# Mutations in a minibinder directed at a PepSY domain-containing protein

The target was a PepSY domain-containing protein from *Pontibacillus*, possibly a single domain of it.

Target sequence: MNMKKAGITILVLAIMVFLFEHQKPVLSTSEAVIQTVKCLNDPPGDLGIQPMNIKVESLTSEHISKTHLVEKSGLWNNITNRREWEITLHFNGKHTTVIVDAYTGECVSVYGPLS

Starting minibinder sequence: NNYEKQKKYRIEMGKTIIIILEDAVEDIEEAIKSGSGSVKFNLTYTEILIFFVEILLKSLDEEGDDSEDTKEVKKKLKKILKKFKKLEKILEAQ

The two are predicted to dock like this:
């Protein structure tokens, strides 16, 4: 095996894999809000929360108190560009925060009062 | 429309990565056939390549894109992964 060619191949692939991972299309803010509502209306069973009945079309800017795209910490997460949407909804003076995967919209966690 | 342009660019990058990986499969196959290079070096090289392929497949699986171009890239990467794992077992037996 040509060791120079192998080294160049690894270097080129490392750069290209890094670029490939850092060019993943991220859900837009509006898509993330839609996924947040879906998560609250049909939560994964392992989260142990009661389904809500929120209508996306009824949401206003006053209902959405925080939208933040968060980068996960750690070397591995940085290399693979792991990111999450952190979205806080405001209903009746209560704030509920939902974490969804930035790329898939998969429901990760829910914090705060639910209704 | 920027979302669709990003997806198209990533697909083309994936195709380029596949070409490089297929060339690497051939290089490892030739090294095994000719007995060239150390077994330890060839095995380590193969394992690093497996690592790259597994990162790519994990990312594509997590994204859940059902486009035909994405499915084709995933299919080719899975085929390449099987080839590398077969070569890894051959090298481990030496």
């Amino acid at each position: 095996m040509n060791m120079k060619k192998a080294g160049i191949t690894i270097l080129v692939l490392a750069i290209m894999v890094f670029l490939f991972e850092h060019q993943k299309p991220v859900l837009s803010t509006s898509e993330a809000v839609i996924q947040t509502v879906k998560c609250l209306n049909d939560p994964p069973g392992d989260l142990g929360i009661q389904p809500m009945n929120i209508k996306v079309e009824s949401l206003t800017s006053e209902h959405i108190s925080k939208t933040h795209l968060v980068e996960k910490s750690g070397l591995w997460n940085n290399i693979t560009n792991r990111r999450e949407w952190e979205i806080t909804l405001h209903f009746n003076g209560k704030h509920t925060t939902v974490i969804v995967d930035a790329y898939t919209g998969e429901c990760v966690s829910v914090y705060g009062p639910l209704s | 429309n920027n979302y669709e342009k990003q997806k198209k660019y990533r697909i083309e990058m994936g195709k380029t990565i596949i070409i490089i990986l297929e060339d690497a499969v051939e290089d490892i196959e030739e090294a095994i056939k000719s007995g060239s290079g150390s077994v330890k070096f060839n095995l380590t090289y193969t394992e690093i390549l497996i690592f790259f392929v597994e990162i790519l497949l994990k990312s594509l699986d997590e994204e859940g894109d059902d486009s035909e171009d994405t499915k084709e890239v995933k299919k080719k990467l899975k085929k390449i992964l099987k080839k590398f794992k077969k070569l890894e077992k051959i090298l481990e037996a030496q």

Nothing was measured in the laboratory, and all structures and effects on binding are computed predictions.

## Y45H

The predicted consequence of Y45H was preserved binding, so the starting design remained the baseline. Tyr45, in the binder's second helix, had packed against target Met1, Ala6 and Ile10. The smaller histidine kept only the latter two, suggesting that its contact with Met1 was dispensable.

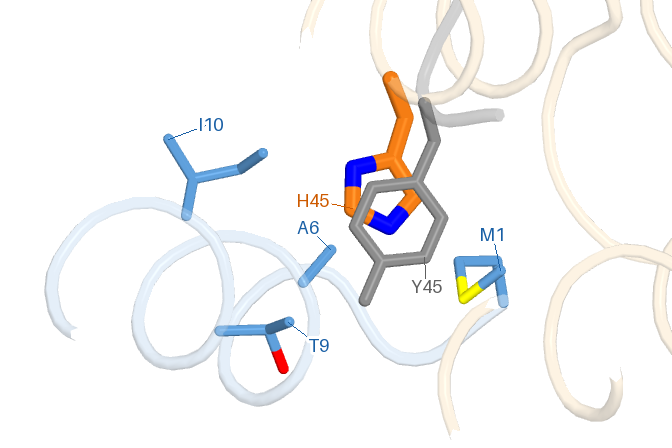
Y45H beside target Met1, Ala6, Thr9 and Ile10, with the old side chain gray, the new one orange and target residues blue. Here and below, any dashes link polar atoms that lie close in one sampled model; the text follows the consensus of the predictions, so the two can differ.

## M13L and N42M

By the model's reckoning, the M13L/N42M design bound about as well as the baseline, and it was not retained. In the binder's first helix, Leu13 preserved methionine's hydrophobic packing on target Leu19 and Phe20 but missed Met16. In the second, Met42 lay against target Met1, as asparagine had.

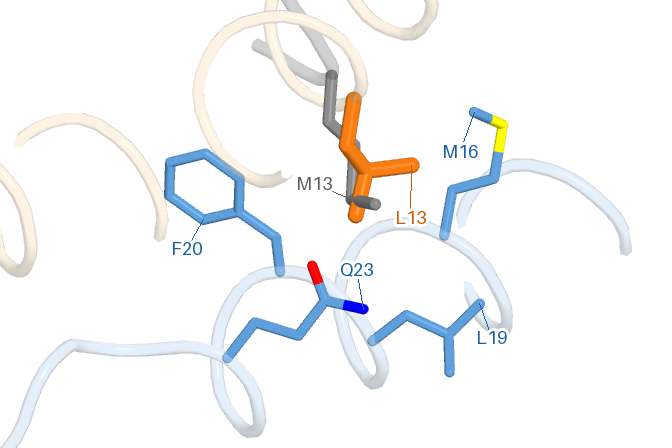
M13L with target Met16, Leu19, Phe20 and Gln23.

## D23L and I48S

Applied together, D23L and I48S were predicted to be neutral for binding, leaving the baseline unchanged. Position 23 in the first helix lost its salt bridge to target Lys5, and Ser48 in the second hardly reached target Ile10, which isoleucine had covered. Binder Leu49 now met Ile10, perhaps compensating.

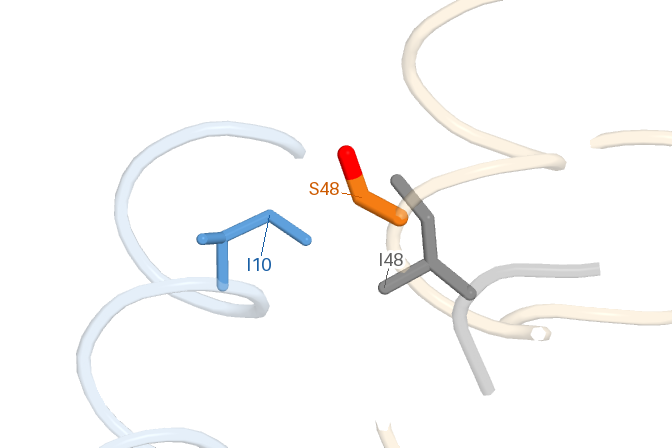
I48S with target Ile10.

## N42T and F52Y

With N42T and F52Y, predicted engagement of the target was preserved, and neither was adopted. Binder Thr42 still touched target Met1. In the second helix, Tyr52 kept phenylalanine's packing on target Ile10, Leu13, Ala14 and Val17 and added a hydrogen bond to the Ile10 backbone. Binder Ser36, however, lost its hydrogen bond to the Met1 backbone.

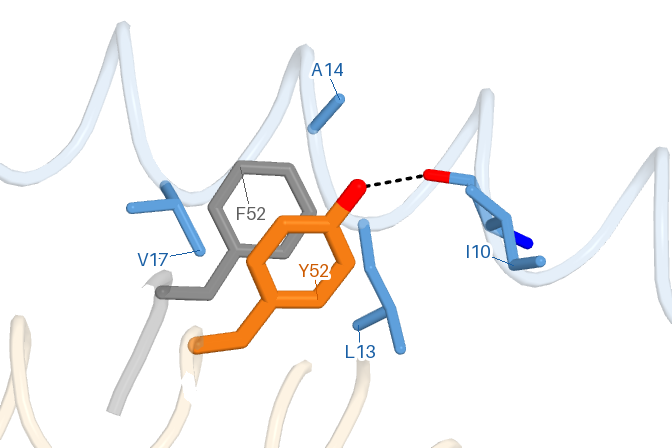
F52Y with target Ile10, Leu13, Ala14 and Val17.

## S36Q and E63L

Introduced into the baseline, S36Q and E63L produced no net change in computed binding and were set aside. In the binder's loop, Gln36 gave up serine's hydrogen bond to the target Met1 backbone. In the second helix, position 63 moved from target Lys24 to Pro25, a reasonable partner for leucine, while binder Arg10 gained a salt bridge with target Glu21.

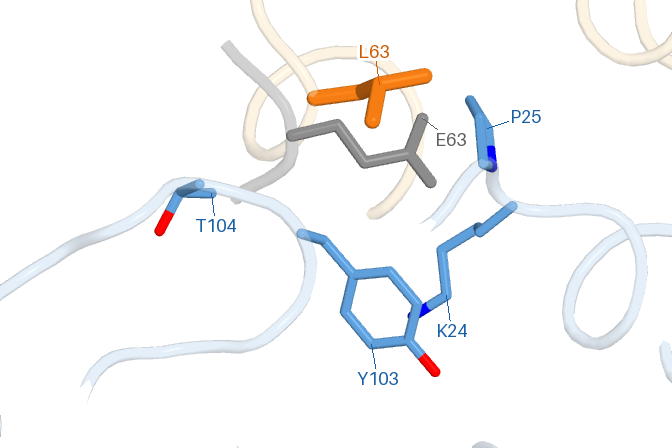
E63L with target Lys24, Pro25, Tyr103 and Thr104.

## I17L and F41M

The modelled result of I17L and F41M was essentially unchanged binding, and the baseline stood. Leu17 in the first helix matched its isomer's contacts with target Met16 and Phe20. In the second, Phe41 had spanned target Met1, Met3 and Ala6, whereas methionine reached only Met3, so the ring appeared replaceable.

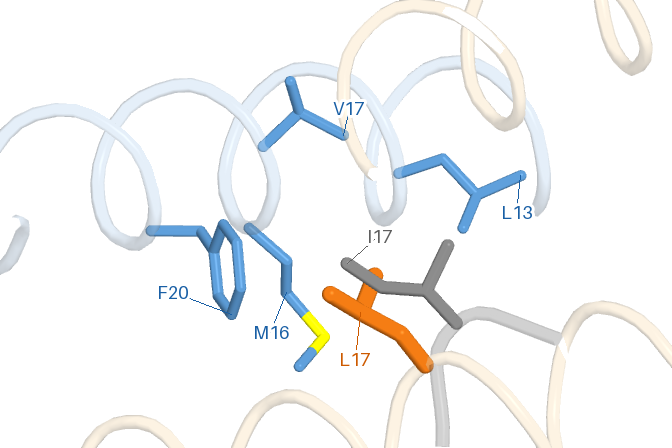
I17L with target Leu13, Met16, Val17 and Phe20.

## E63S

The model rated the E63S design level with the baseline, which stayed in place. Serine abandoned glutamate's packing on target Lys24 and merely grazed Tyr103. The neighboring binder residue, Glu62, formed a salt bridge with Lys24, possibly offsetting the loss.

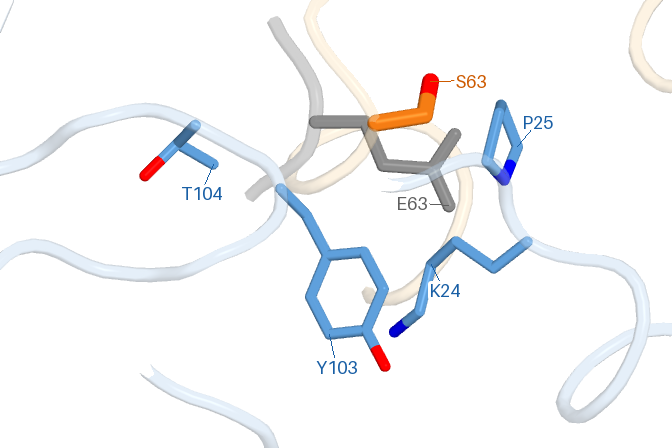
E63S with target Lys24, Pro25, Tyr103 and Thr104.

## N42W

N42W was predicted to be neutral for binding and was not kept. The bulky indole rested on target Asn2 instead of Met1, and binder Ala31, Ser36 and Phe41 also lost contact with Met1. This suggested that the target's N-terminal residue contributed little.

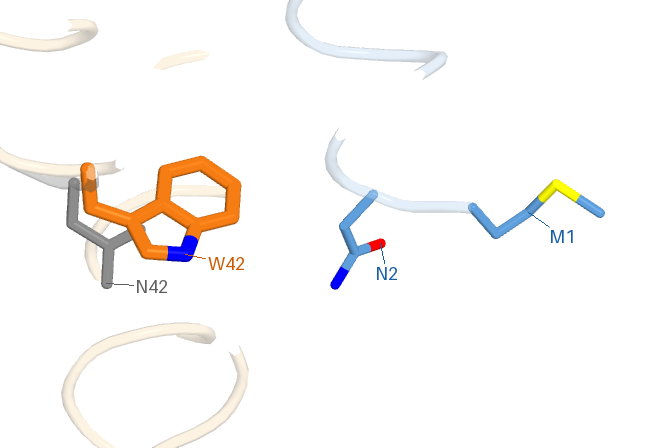
N42W with target Met1 and Asn2.

## E63Q

Once the binder took on E63Q, its predicted engagement was enhanced, and this design became the baseline. The uncharged glutamine left target Lys24 and only brushed Pro25. Binder Glu62 gained a salt bridge to target Lys24 and packing on Thr104, while binder Gln6 settled against Pro25. Neither charge removal nor the salt bridge was a sufficient explanation, since both had also accompanied E63S. The additional packing may have made the difference.

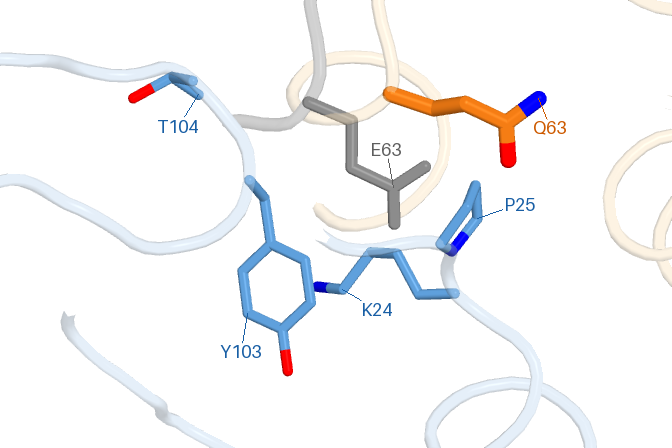
E63Q with target Lys24, Pro25, Tyr103 and Thr104.

## I17M and F51M

I17M and F51M produced a gain in predicted binding, and both were carried forward. In the baseline, binder Ile17 had packed only on target Met16. The longer, flexible methionine spread across Leu13, Met16, Val17 and Phe20, a hydrophobic face of the target helix. In the binder's second helix, Met51 met target Trp76 as phenylalanine had. Broader coverage at position 17 was a plausible cause, although the mutations were not separated.

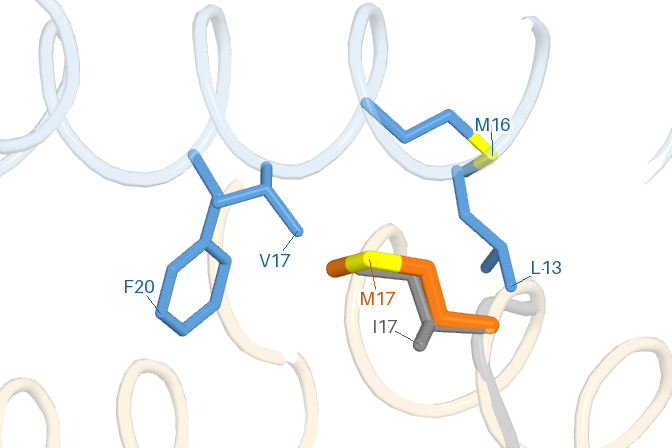
I17M with target Leu13, Met16, Val17 and Phe20.

## A31Y

The computed consequence of A31Y was preserved binding, and the mutation was dropped. Ala31 in the first helix had packed on target Met1, but the much larger tyrosine found no stable partner. Binder Ile28 and Ser36 also lost Met1 while Asp27 gained it, again suggesting a tolerant region.

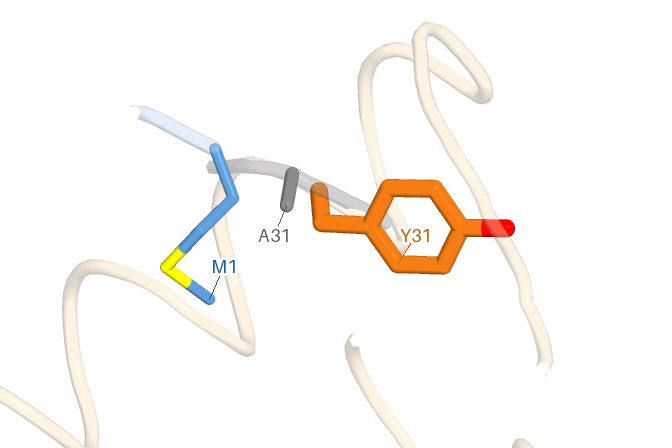
A31Y with target Met1.

## R10F, G14S and I48L

By the model's estimate, the R10F/G14S/I48L design was a weaker binder than the baseline, and it was discarded. Arg10 in the first helix had hydrogen-bonded to the backbone of target Phe20 and packed on Phe20, Gln23 and Lys24. Phenylalanine, whose side chain has no donor, lost the bond and the Gln23 contact.

Nearby Ser14, like glycine, scarcely touched Phe20. Binder Leu48 kept target Ile10, which binder Phe52 lost and Leu49 gained. Removing the arginine was the likeliest cause, though it was not tested alone.

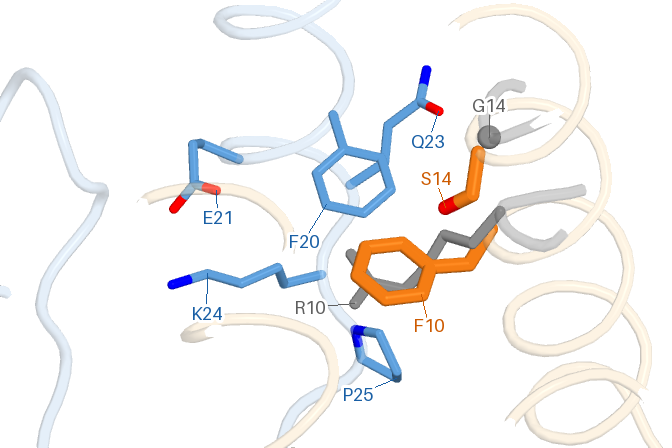
R10F and G14S with target Phe20, Glu21, Gln23, Lys24 and Pro25.

## Q6L

Applied to the baseline, Q6L was predicted to be neutral and was not adopted. Gln6 in the first helix had packed on target Pro25, whereas leucine only skimmed Pro25 and Gln23. Added hydrophobicity apparently offered nothing without close packing.

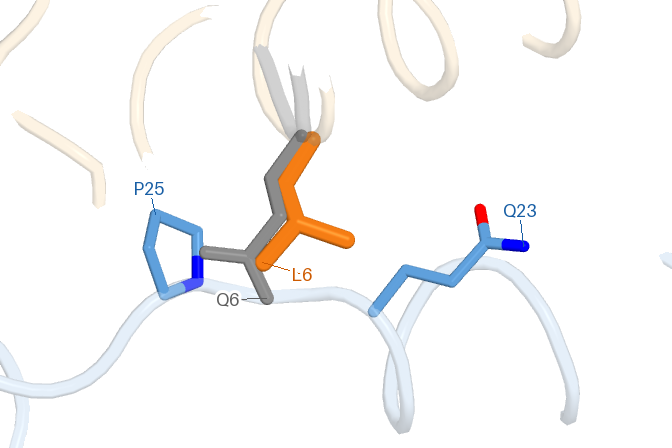
Q6L with target Gln23 and Pro25.

## Y9F, K40A and L60Y

With Y9F, K40A and L60Y, modelled engagement was enhanced, and all three entered the baseline. Tyr9 in the first helix had made only glancing contact with target Gln23. Without the hydroxyl, the ring packed on both Gln23 and the nonpolar Leu19. In the second helix, Tyr60 replaced leucine against target Phe20, pairing aromatic side chains, while neither lysine nor alanine at position 40 made lasting contact.

Elsewhere, binder Gln6 gained target Gln23, while binder Met17 and Leu56 lost target Val17. Better packing around Leu19 and Phe20 may have outweighed such losses, but no single mutation could be credited.

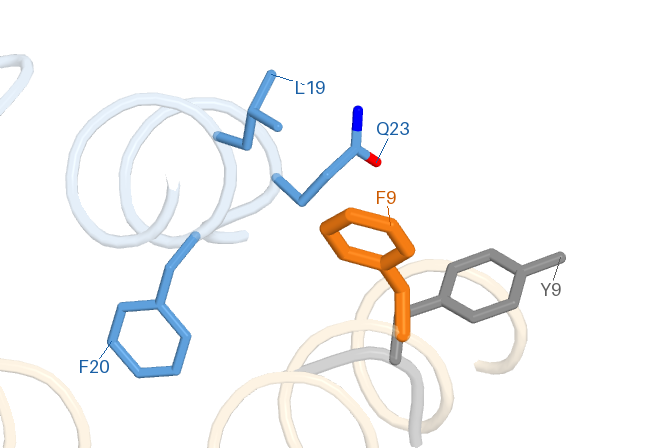
Y9F with target Leu19, Phe20 and Gln23.

## Q6Y and E62D

Introduced together, Q6Y and E62D produced a large loss in predicted binding and were rejected. Binder Tyr6 added target Lys24 to glutamine's contacts with Gln23 and Pro25, but binder Phe9 lost Leu19 and Arg10 lost Gln23 and Lys24.

Binder Glu62 had formed salt bridges with target Lys24 and Arg82, despite lying near the like-charged Asp101. Aspartate, a methylene shorter, escaped that repulsion but lost the bridges, keeping only Thr104. Insufficient reach, crowding by tyrosine, or both could have been responsible.

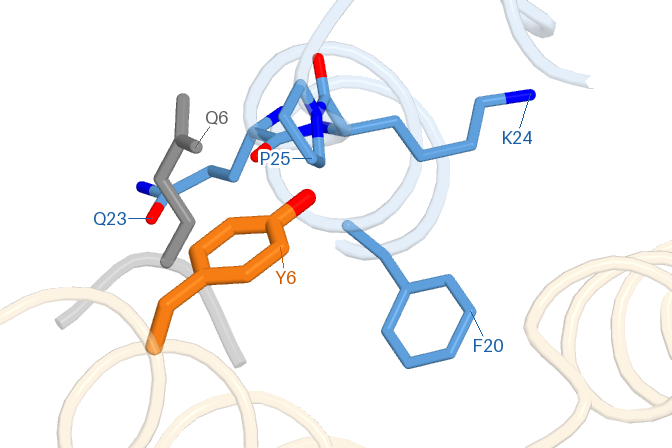
Q6Y with target Phe20, Gln23, Lys24 and Pro25.

## Q6I

The predicted consequence of Q6I was weakened binding, so glutamine stayed. Isoleucine kept target Gln23 but lost Pro25, and binder Phe9 slipped off target Leu19. Since leucine had been tolerated in an earlier baseline, the β-branched shape or the disturbance of Phe9 seemed a likelier cause than hydrophobicity.

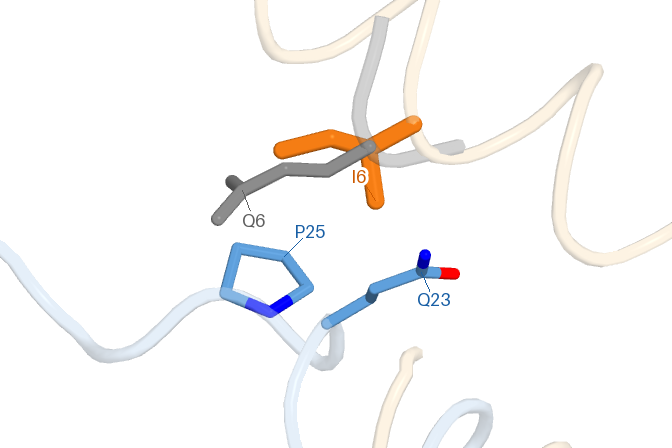
Q6I with target Gln23 and Pro25.

## S59Y

By the model's reckoning, the S59Y design was a far weaker binder than the baseline, and it was not kept. Ser59 in the second helix had packed on target Phe20 and hydrogen-bonded to Glu21. Tyrosine packed on Phe20, Glu21 and Lys24 but lost that bond. Binder Arg10 also lost its bond to the Phe20 backbone, Tyr3 left target Pro25 and Gln6 left Gln23, suggesting that the ring had pushed the first helix aside.

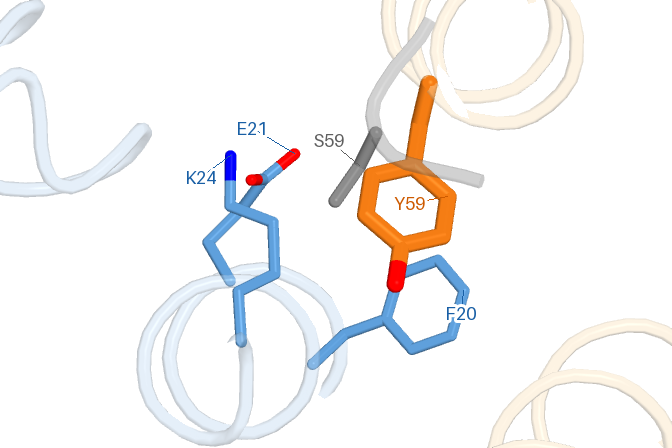
S59Y with target Phe20, Glu21 and Lys24.

## The final design and what the target favored

The best design carried Y9F, I17M, K40A, F51M, L60Y and E63Q. It was predicted to bind far better than the starting design, with a confidently modelled interface.

Final sequence: NNYEKQKKFRIEMGKTMIIILEDAVEDIEEAIKSGSGSVAFNLTYTEILIMFVEILLKSYDEQGDDSEDTKEVKKKLKKILKKFKKLEKILEAQ

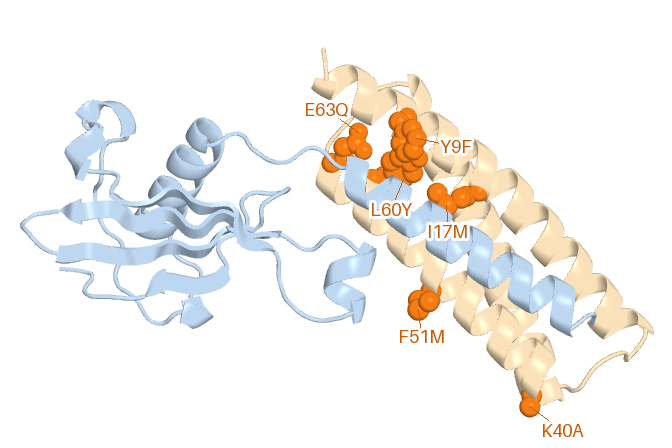
The whole final complex, with the target pale blue, the binder pale orange and side chains that differ from the start as orange spheres.

The predictions favored hydrophobic coverage of the target helix from Ile10 to Phe20. Binder Phe9, Met13, Met17, Phe52, Leu56 and Tyr60 supplied much of it, while Met51 and Ile55 covered target Trp76. Flexible methionine at position 17 and aromatic rings at 9 and 60 belonged to the improved designs, though each arrived with other mutations.

Near the end of that helix, the predictions favored polar side chains of suitable length: Arg10 for the target Phe20 backbone, a small Ser59 for target Glu21, and Glu62 for target Lys24 and Arg82. Glutamine was the preferred residue at position 63, and no replacement surpassed it at position 6.

The changes to avoid were a bulky ring at position 59 and isoleucine at 6, and, less certainly, tyrosine at 6, shortening Glu62 or removing Arg10. Contacts around target Met1 and Lys5 could be altered with little predicted effect on binding.